# Mutational analysis of a minibinder against Csx16

## Sequences and binding site

Target, the CRISPR-associated protein Csx16 from Endozoicomonas: MTEQKARRVFIVSRHPASVDWIKRQGFEQAEVIDHLKPGVLQQGDLVVGTLPLHIARDINEQGVRLIHFSLDVPHNMRGREISAEMLEEMNPRLEELHVISGRKPGTESLAEPGDRDE

Starting minibinder, 73 residues: GYYEYYFEPGYPYVVAVEYYDEDGNYRVKYPEGSRFRSYRDMLRFIDYLYDEYPEYFEDRYEVVVVINPRRYR

Computed backbone of the complex, before any changes:
């Protein structure tokens, strides 16, 4: 019986430049996957990368943390492949997100999702 | 492609609307002015959406909240 496990970390991205950048931020040991199967994740896991909004919500609801990889992508570059050189010019950064259903959830938990879990 | 959650500096609360279009495809929209400095203003906007567009949110549209209370280093 496992009482406590080390936090599992997954990098979710199909873009090599993004994966390499994320790894350099301290995630060298993370498992890299190109698409996420939510049934594989469990409470306490950490996902770093990019997810469709409904998947992000689903994993947050099961207690999986999401560290979103953000870029300031120029409008004319959206949907296009971004090289490692271009990526470095787009202010790459990691931002923890809490993606939650807005249908009248517990209001105080929305306001301060990390107040008790930081 | 990259899935972007647009955050403006100082506006950590974002309201999105998700739905399935007539062809069954998943869609997300970010309403104009859907970024907020405070949780309370975000909640007011959500209430506004439900009050102004009840027919949309009964069957097809759902509100999803994206919160970025602090940057992960």
């Amino acid at each position: 019986m496992t009482e406590q496990k080390a936090r599992r970390v997954f990098i979710v991205s199909r873009h090599p430049a993004s994966v390499d950048w994320i790894k350099r931020q301290g995630f060298e040991q993370a498992e890299v996957i190109d698409h996420l199967k939510p049934g594989v994740l469990q409470q306490g896991d950490l996902v770093v990368g990019t997810l469709p909004l409904h998947i992000a919500r689903d994993i947050n609801e099961q207690g999986v943390r999401l560290i979103h990889f953000s870029l300031d992508v120029p409008h004319n570059m959206r949907g296009r492949e971004i090289s490692a050189e271009m990526l470095e010019e787009m202010n790459p950064r990691l931002e923890e997100l809490h993606v939650i259903s807005g249908r009248k959830p517990g209001t105080e938990s929305l306001a301060e999702p990390g107040d008790r879990d930081e | 492609g990259y899935y972007e959650y647009y955050f403006e500096p100082g506006y950590p609360y974002v309201v999105a609307v998700e739905y399935y279009d007539e062809d069954g495809n998943y869609r997300v929209k970010y309403p104009e002015g859907s970024r907020f400095r405070s949780y309370r203003d975000m909640l007011r906007f959500i209430d506004y959406l439900y009050d102004e567009y009840p027919e949309y949110f009964e069957d097809r549209y759902e509100v999803v909240v994206v919160i970025n209370p602090r940057r992960y280093r």

In the starting model, strand 3 of the binder pairs with the target strand running from L94 to I100, extending a β-sheet across the interface. Side chains from the binder's sheet face a target helix bearing L53, H54 and R57, while its N-terminal loop reaches toward target H15 and L71.

All structures and binding effects described here come from computation, and none has been measured. Each variant is built on, and compared with, the reference, meaning the best design so far. Mutations are always in the binder, and target residues are identified as such.

## The target helix and the binder's N-terminus

Carrying E18Q, the binder is predicted to interact with the target about as strongly as the reference does. E18, on strand 1, forms a salt bridge with target R57. The neutral glutamine instead rests against target H54 and hydrogen bonds to its backbone, so one polar interaction seems to substitute for the other. E18 is retained.

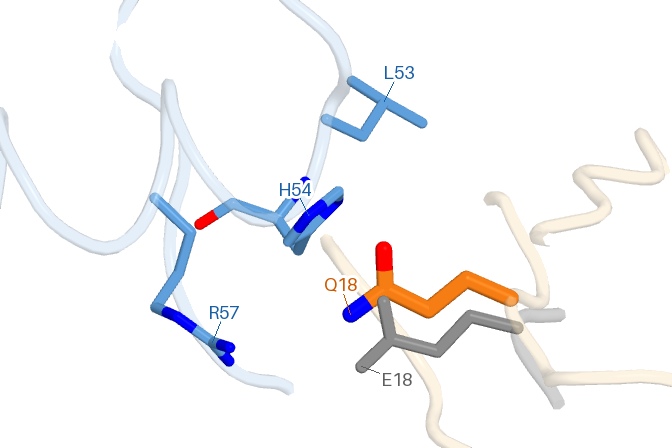
E18Q near target L53, H54 and R57, with the old side chain in gray, the new one in orange and target residues in blue. Throughout, dashed lines are the polar contacts of just the one model drawn; only those that persist from model to model count as bonds in the text.

In the Y2M/E62Q variant, predicted recognition of the target is about equal to that of the reference. Y2, in the N-terminal loop, lies against target H15, L71 and I82, whereas methionine finds no stable partner. Position 62, on strand 3, only grazes the target with either side chain. The Y2 contacts appear dispensable here, and neither mutation is kept.

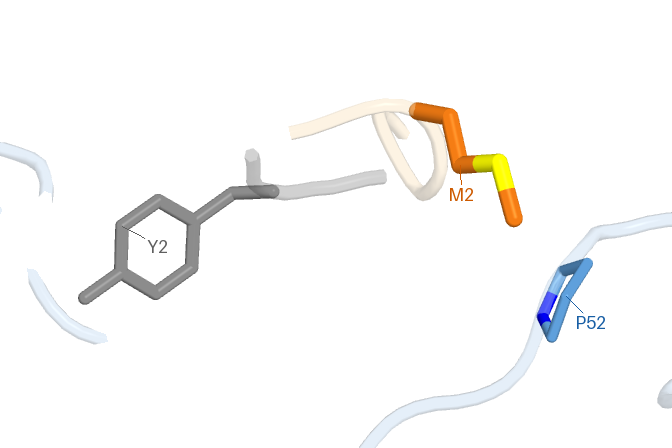
Y2M near target P52, with the old binder superposed on the new pose.

In the computational screen, L43F/V64L is predicted to strengthen binding greatly. On strand 3, V64 reaches only target L53, while the longer leucine also meets target R57 and V99, plausibly filling the space between the target's helix and strand. On helix 1, F43 gains a contact with target R103 that L43 lacks. The pose shifts, and binder E18 now hydrogen bonds to target H54 and the backbone of L53 and H54. The contributions of the two mutations cannot be separated, and this variant becomes the reference.

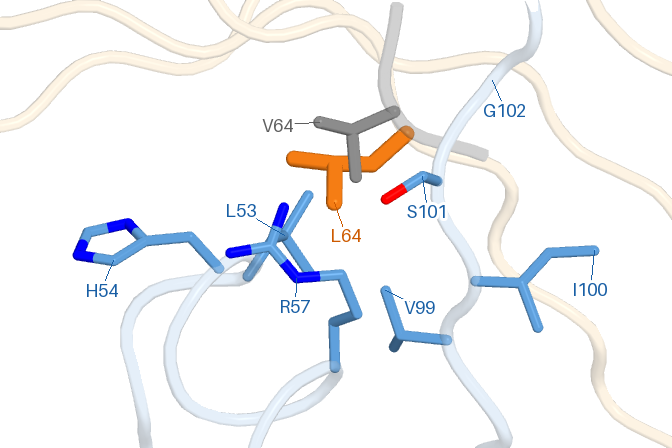
V64L among target L53, H54, R57, V99, I100, S101 and G102.

E18D/V28F gives a weaker predicted binder. Aspartate keeps the charge of E18 but is a methylene shorter, and it loses the hydrogen bonds to target L53 and H54. On strand 2, F28 contacts target L53 just as V28 does. Insufficient reach at position 18 is a plausible cause, although the bulkier phenylalanine may contribute. Both mutations are discarded.

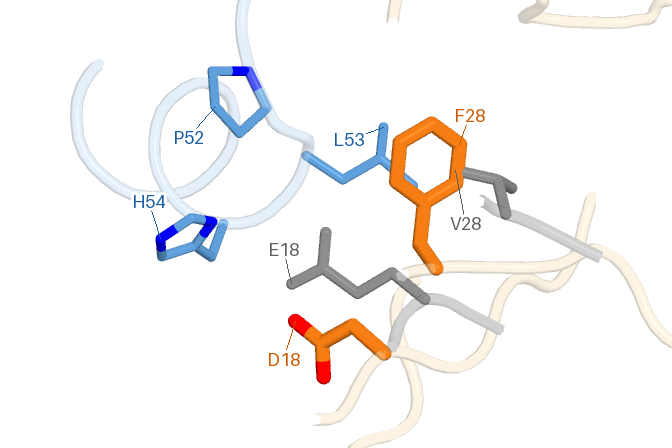
E18D and V28F beside target P52, L53 and H54.

## Helix 1, the N-terminal loop and the binder's sheet

With Y39E, the modelled interaction is much weaker than that of the reference. Y39, on helix 1, only brushes target I100, and glutamate makes no lasting contact. Binder E18 also trades its hydrogen bonds to target L53 and H54 for a salt bridge with R57. The effect may therefore be indirect, through the seating of the binder or repulsion from nearby target E112 and E118. Y39 stays.

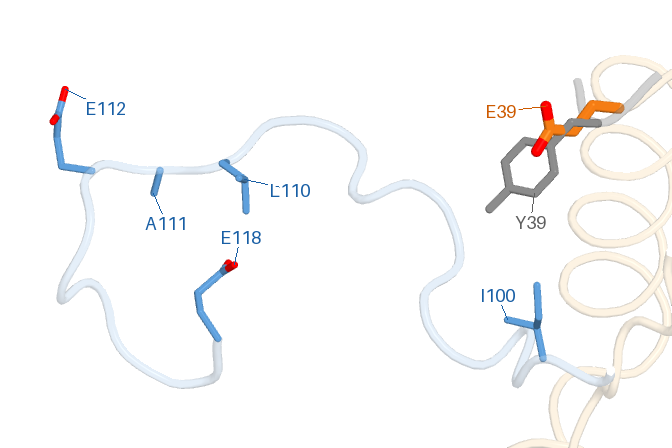
Y39E with target I100, L110, A111, E112 and E118.

For Y6E, computed recognition of the target is essentially unchanged. Neither side chain at this loop position engages the target consistently in these models. Binder Y2 picks up contacts with target H15, S18 and L71 without evident benefit, and the mutation is not adopted.

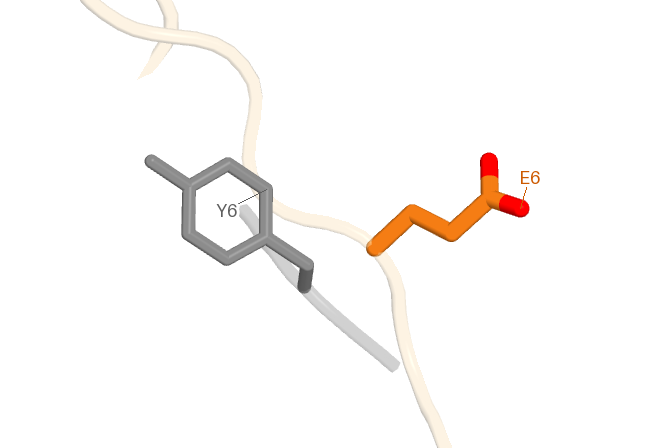
Y6E, with the old binder superposed on the new pose and no target residue close enough to draw.

The screen predicts that F57M/I67Q leaves binding about the same. Methionine replaces phenylalanine against target K104 in the loop after helix 1. On strand 3, Q67 preserves both the backbone hydrogen bonding and the side-chain contact that I67 makes with target H98. Strand pairing uses main-chain atoms, which may explain why a polar residue is tolerated. The reference stands.

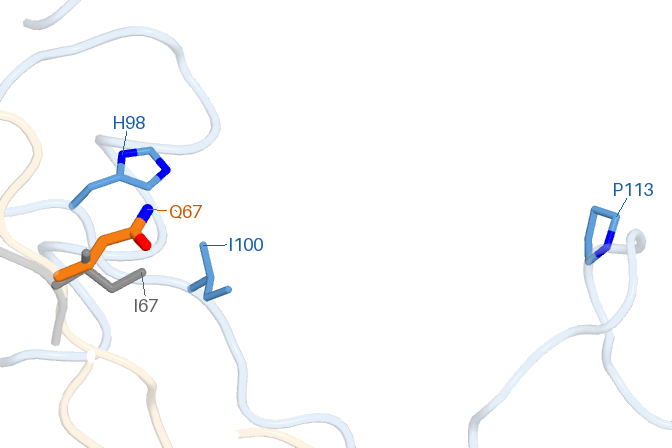
I67Q beside target H98, I100 and P113.

Y6Q/E18L yields a far weaker predicted binder. Position 6 remains without a stable partner. L18 lies against target L53 and H54, but its hydrocarbon side chain cannot make the hydrogen bonds of glutamate, and binder Y26 also loses its bond to the target L53 backbone. Because Y6E is tolerated on the same reference, E18L is the likelier cause. Neither mutation is kept.

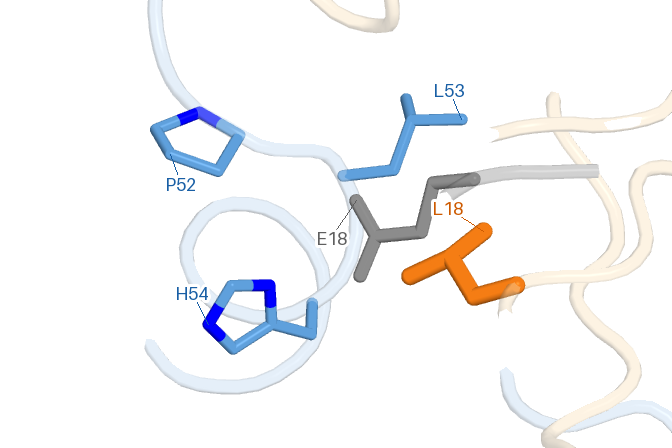
E18L next to target P52, L53 and H54.

A binder carrying Y20N is expected to match the reference. Y20, on strand 1, skims target P52 and H54, and the smaller asparagine has no persistent contact. The pose shifts, but the ring seems to contribute little at this stage. Y20 is retained.

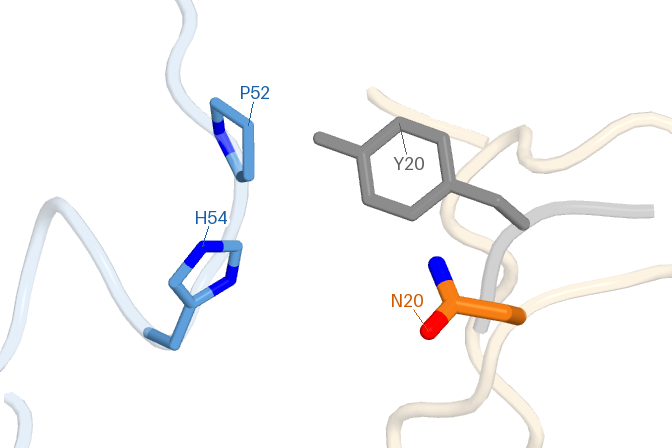
Y20N near target P52 and H54.

## The loop after helix 1 and binder strands 1 and 2

In the E58D variant, predicted recognition improves over the reference. E58, in the loop after helix 1, has no stable target contact, and aspartate only just reaches target R103. Elsewhere, binder Y3 gains a contact with target T50 and binder F57 loses one with target K104. An acid suits this basic stretch of the target, but both residues are acidic, and the contacts do not explain the gain. E58D is carried forward.

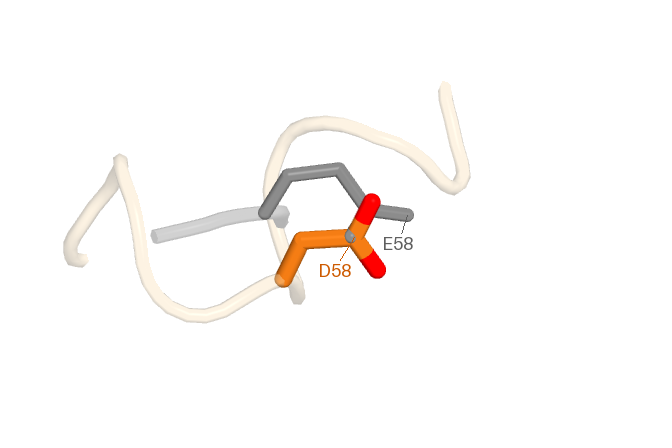
E58D, with no target residue close enough to draw.

Y13N is predicted to weaken binding. Neither residue at this strand 1 position holds a target contact, and the rest of the interface is unchanged. The tyrosine may support the binder's own fold, but the contacts offer no explanation. Y13 stays.

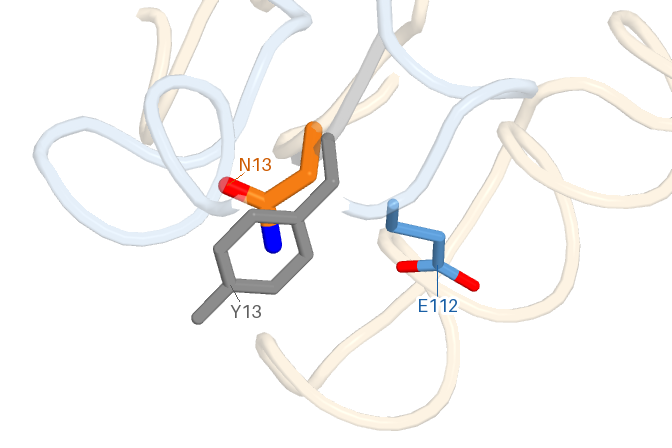
Y13N near target E112.

Y6T/Y26E makes a poorer binder in the prediction. In the current reference, Y6 lies against target L53, H68 and L97, and threonine gives up this patch for a glancing contact with target R93. On strand 2, E26 still touches target P52 but lacks the hydrogen bond from Y26 to the target L53 backbone, which a carboxylate cannot donate. Either loss could matter, and both tyrosines are kept.

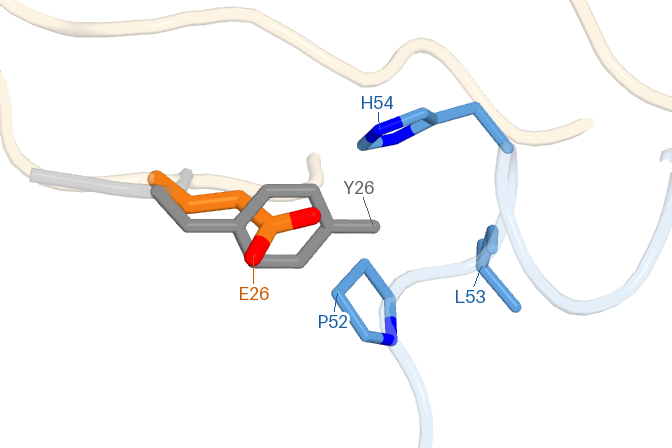
Y26E beside target P52, L53 and H54.

Carrying K29F, the binder forms a modelled interaction on a par with that of the reference. This strand 2 position has no steady contact as lysine or phenylalanine, so exchanging a charge for a ring seems to matter little. The mutation is not adopted.

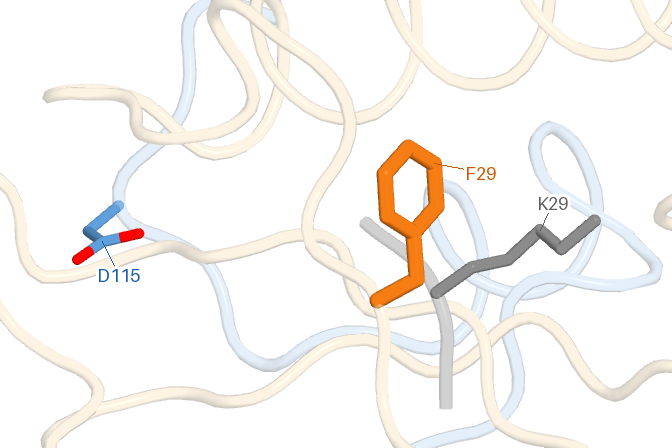
K29F near target D115.

## The paired strand and its surroundings

In the K29Y/V65Y variant, predicted recognition is far poorer than in the reference. Position 29 again stays clear of the target. On strand 3, Y65 keeps the backbone pairing and side-chain contact of V65 with target I100 and extends to S101 and G102. However, the pose shifts, and binder E18 loses hydrogen bonds to target L53 and H54. Since an aromatic residue at 29 is tolerated in K29F, the bulk of Y65 is the more probable cause. Both mutations are dropped.

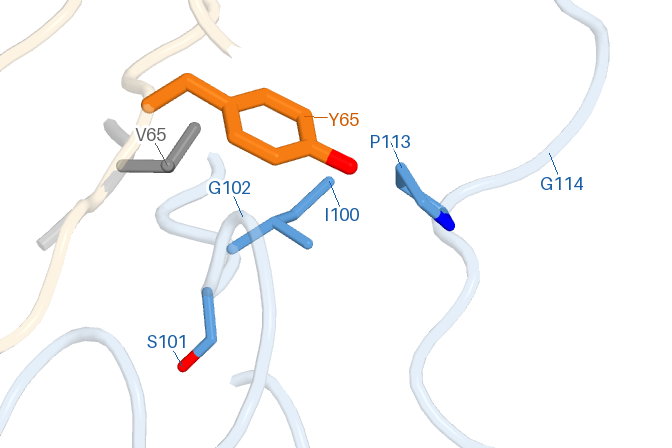
V65Y among target I100, S101, G102, P113 and G114.

The screen predicts stronger binding for V14T/P69L. Position 14, on strand 1, has no stable target contact before or after. P69, on strand 3, rests on target E96 and L97, but proline has no amide hydrogen to donate. Leucine forms backbone hydrogen bonding with target E96 and contacts E96 and H98, and the pose shifts. More complete strand pairing is a reasonable explanation, though no variant isolates it. Both mutations enter the reference.

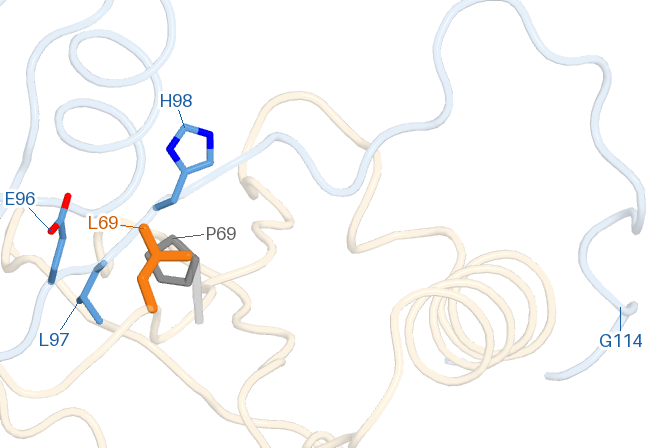
P69L with target E96, L97, H98 and G114.

E55R/L64M brings no appreciable change in predicted binding. Loop position 55 stays out of contact despite the charge reversal. M64 meets the same target residues as L64, namely L53, H54, R57 and V99, suggesting that either long hydrophobic side chain can fill this space. The reference is unchanged.

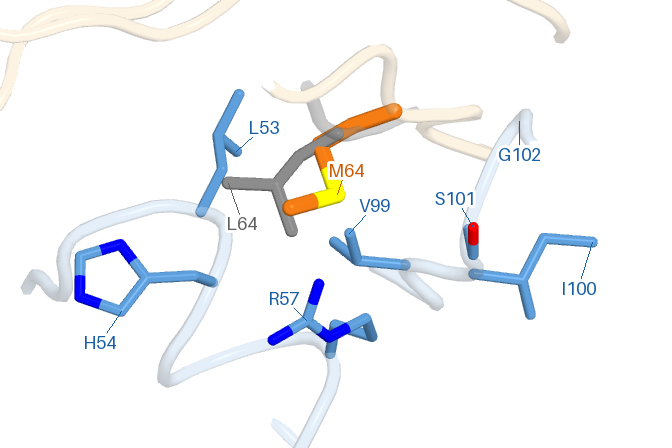
L64M among target L53, H54, R57, V99, I100, S101 and G102.

With V66E/R70Q, the computed interaction is about as strong as that of the reference. Both positions lie on strand 3. V66 contacts target L53, L97 and V99, of which glutamate keeps only L53. Q70 retains backbone pairing with target E96, replaces the salt bridge to it with a hydrogen bond, and removes a positive charge near target R65. Losses and gains may offset each other, and neither mutation is kept.

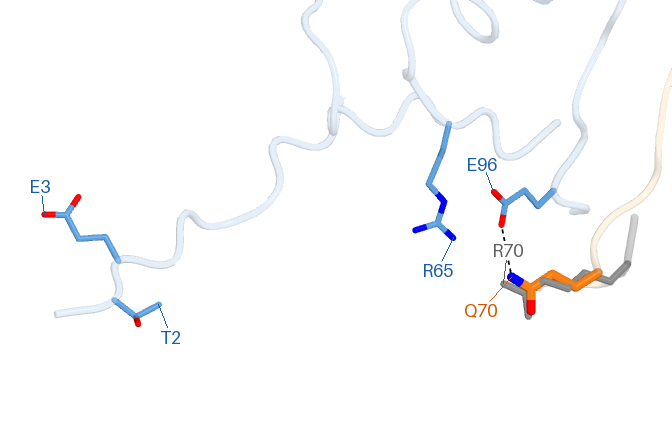
R70Q near target T2, E3, R65 and E96.

For E4D/I46L, predicted recognition equals that of the reference, or nearly so. E4, in the N-terminal loop, touches target V73 and hydrogen bonds to its backbone, whereas aspartate forms a salt bridge with target R78. On helix 1, leucine meets target G102 as isoleucine does. These conservative exchanges appear equivalent and are not adopted.

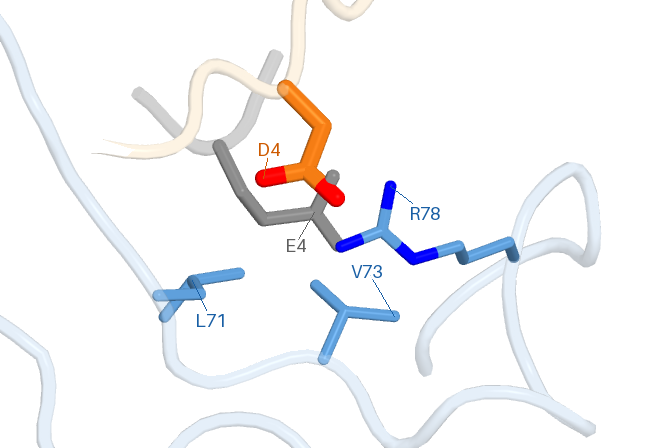
E4D beside target L71, V73 and R78.

E52H/Y61H is predicted to leave binding roughly unchanged. Position 52, on helix 1, has no steady partner with either residue. In the loop before strand 3, Y61 has a backbone-mediated hydrogen bond with target R103, which histidine only grazes. That bond appears dispensable, and the reference stands.

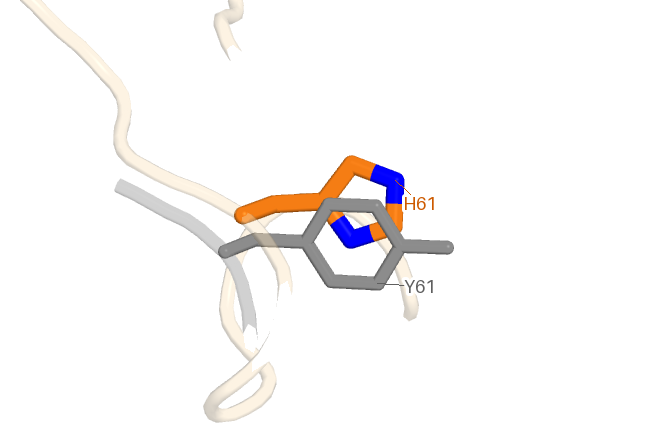
Y61H, with no target residue close enough to draw.

## What Csx16 wants from a binder

The best design overall carries V14T, L43F, E58D, V64L and P69L. It is predicted to bind far better than the starting design, with a confidently modelled interface.

Final sequence: GYYEYYFEPGYPYTVAVEYYDEDGNYRVKYPEGSRFRSYRDMFRFIDYLYDEYPEYFDDRYEVLVVINLRRYR

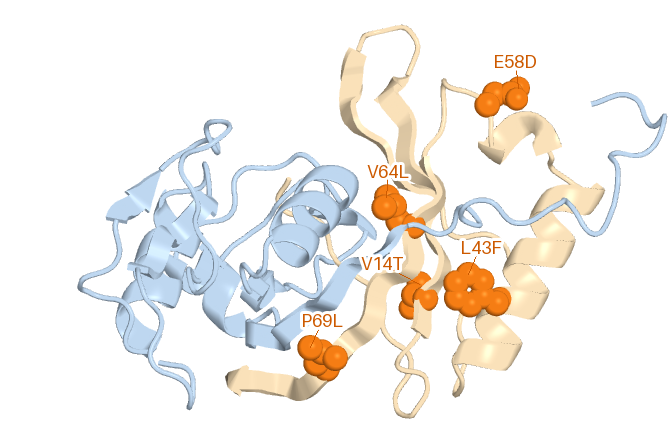
The final complex, with the target in pale blue, the binder in pale orange and side chains that differ from the start as orange spheres.

The predictions favor a binder strand paired along the target edge from L94 to G102, through binder positions 63, 65, 67, 69, 70, 72 and 73. Position 69 appears best served by a residue with a free backbone amide, such as leucine. Position 64 suits leucine or methionine against target L53, H54, R57 and V99, while position 65 seems to prefer compact valine to tyrosine.

At the target helix, the models favor a long polar side chain at binder position 18. Glutamate serves, as does glutamine in the starting design, whereas variants with aspartate or leucine fare worse. Binder Y26 adds a hydrogen bond to the target L53 backbone, and aromatic residues of the N-terminal loop cover target L53, H68 and L97. Binder D47 and E62 complement target K104 and R103, and aspartate is preferred to glutamate at 58.

The predictions argue against glutamate at binder position 39, asparagine at 13, and replacing Y6 and Y26 together. Y13 and Y39 scarcely touch the target, so a lack of contacts does not by itself make a position safe to change.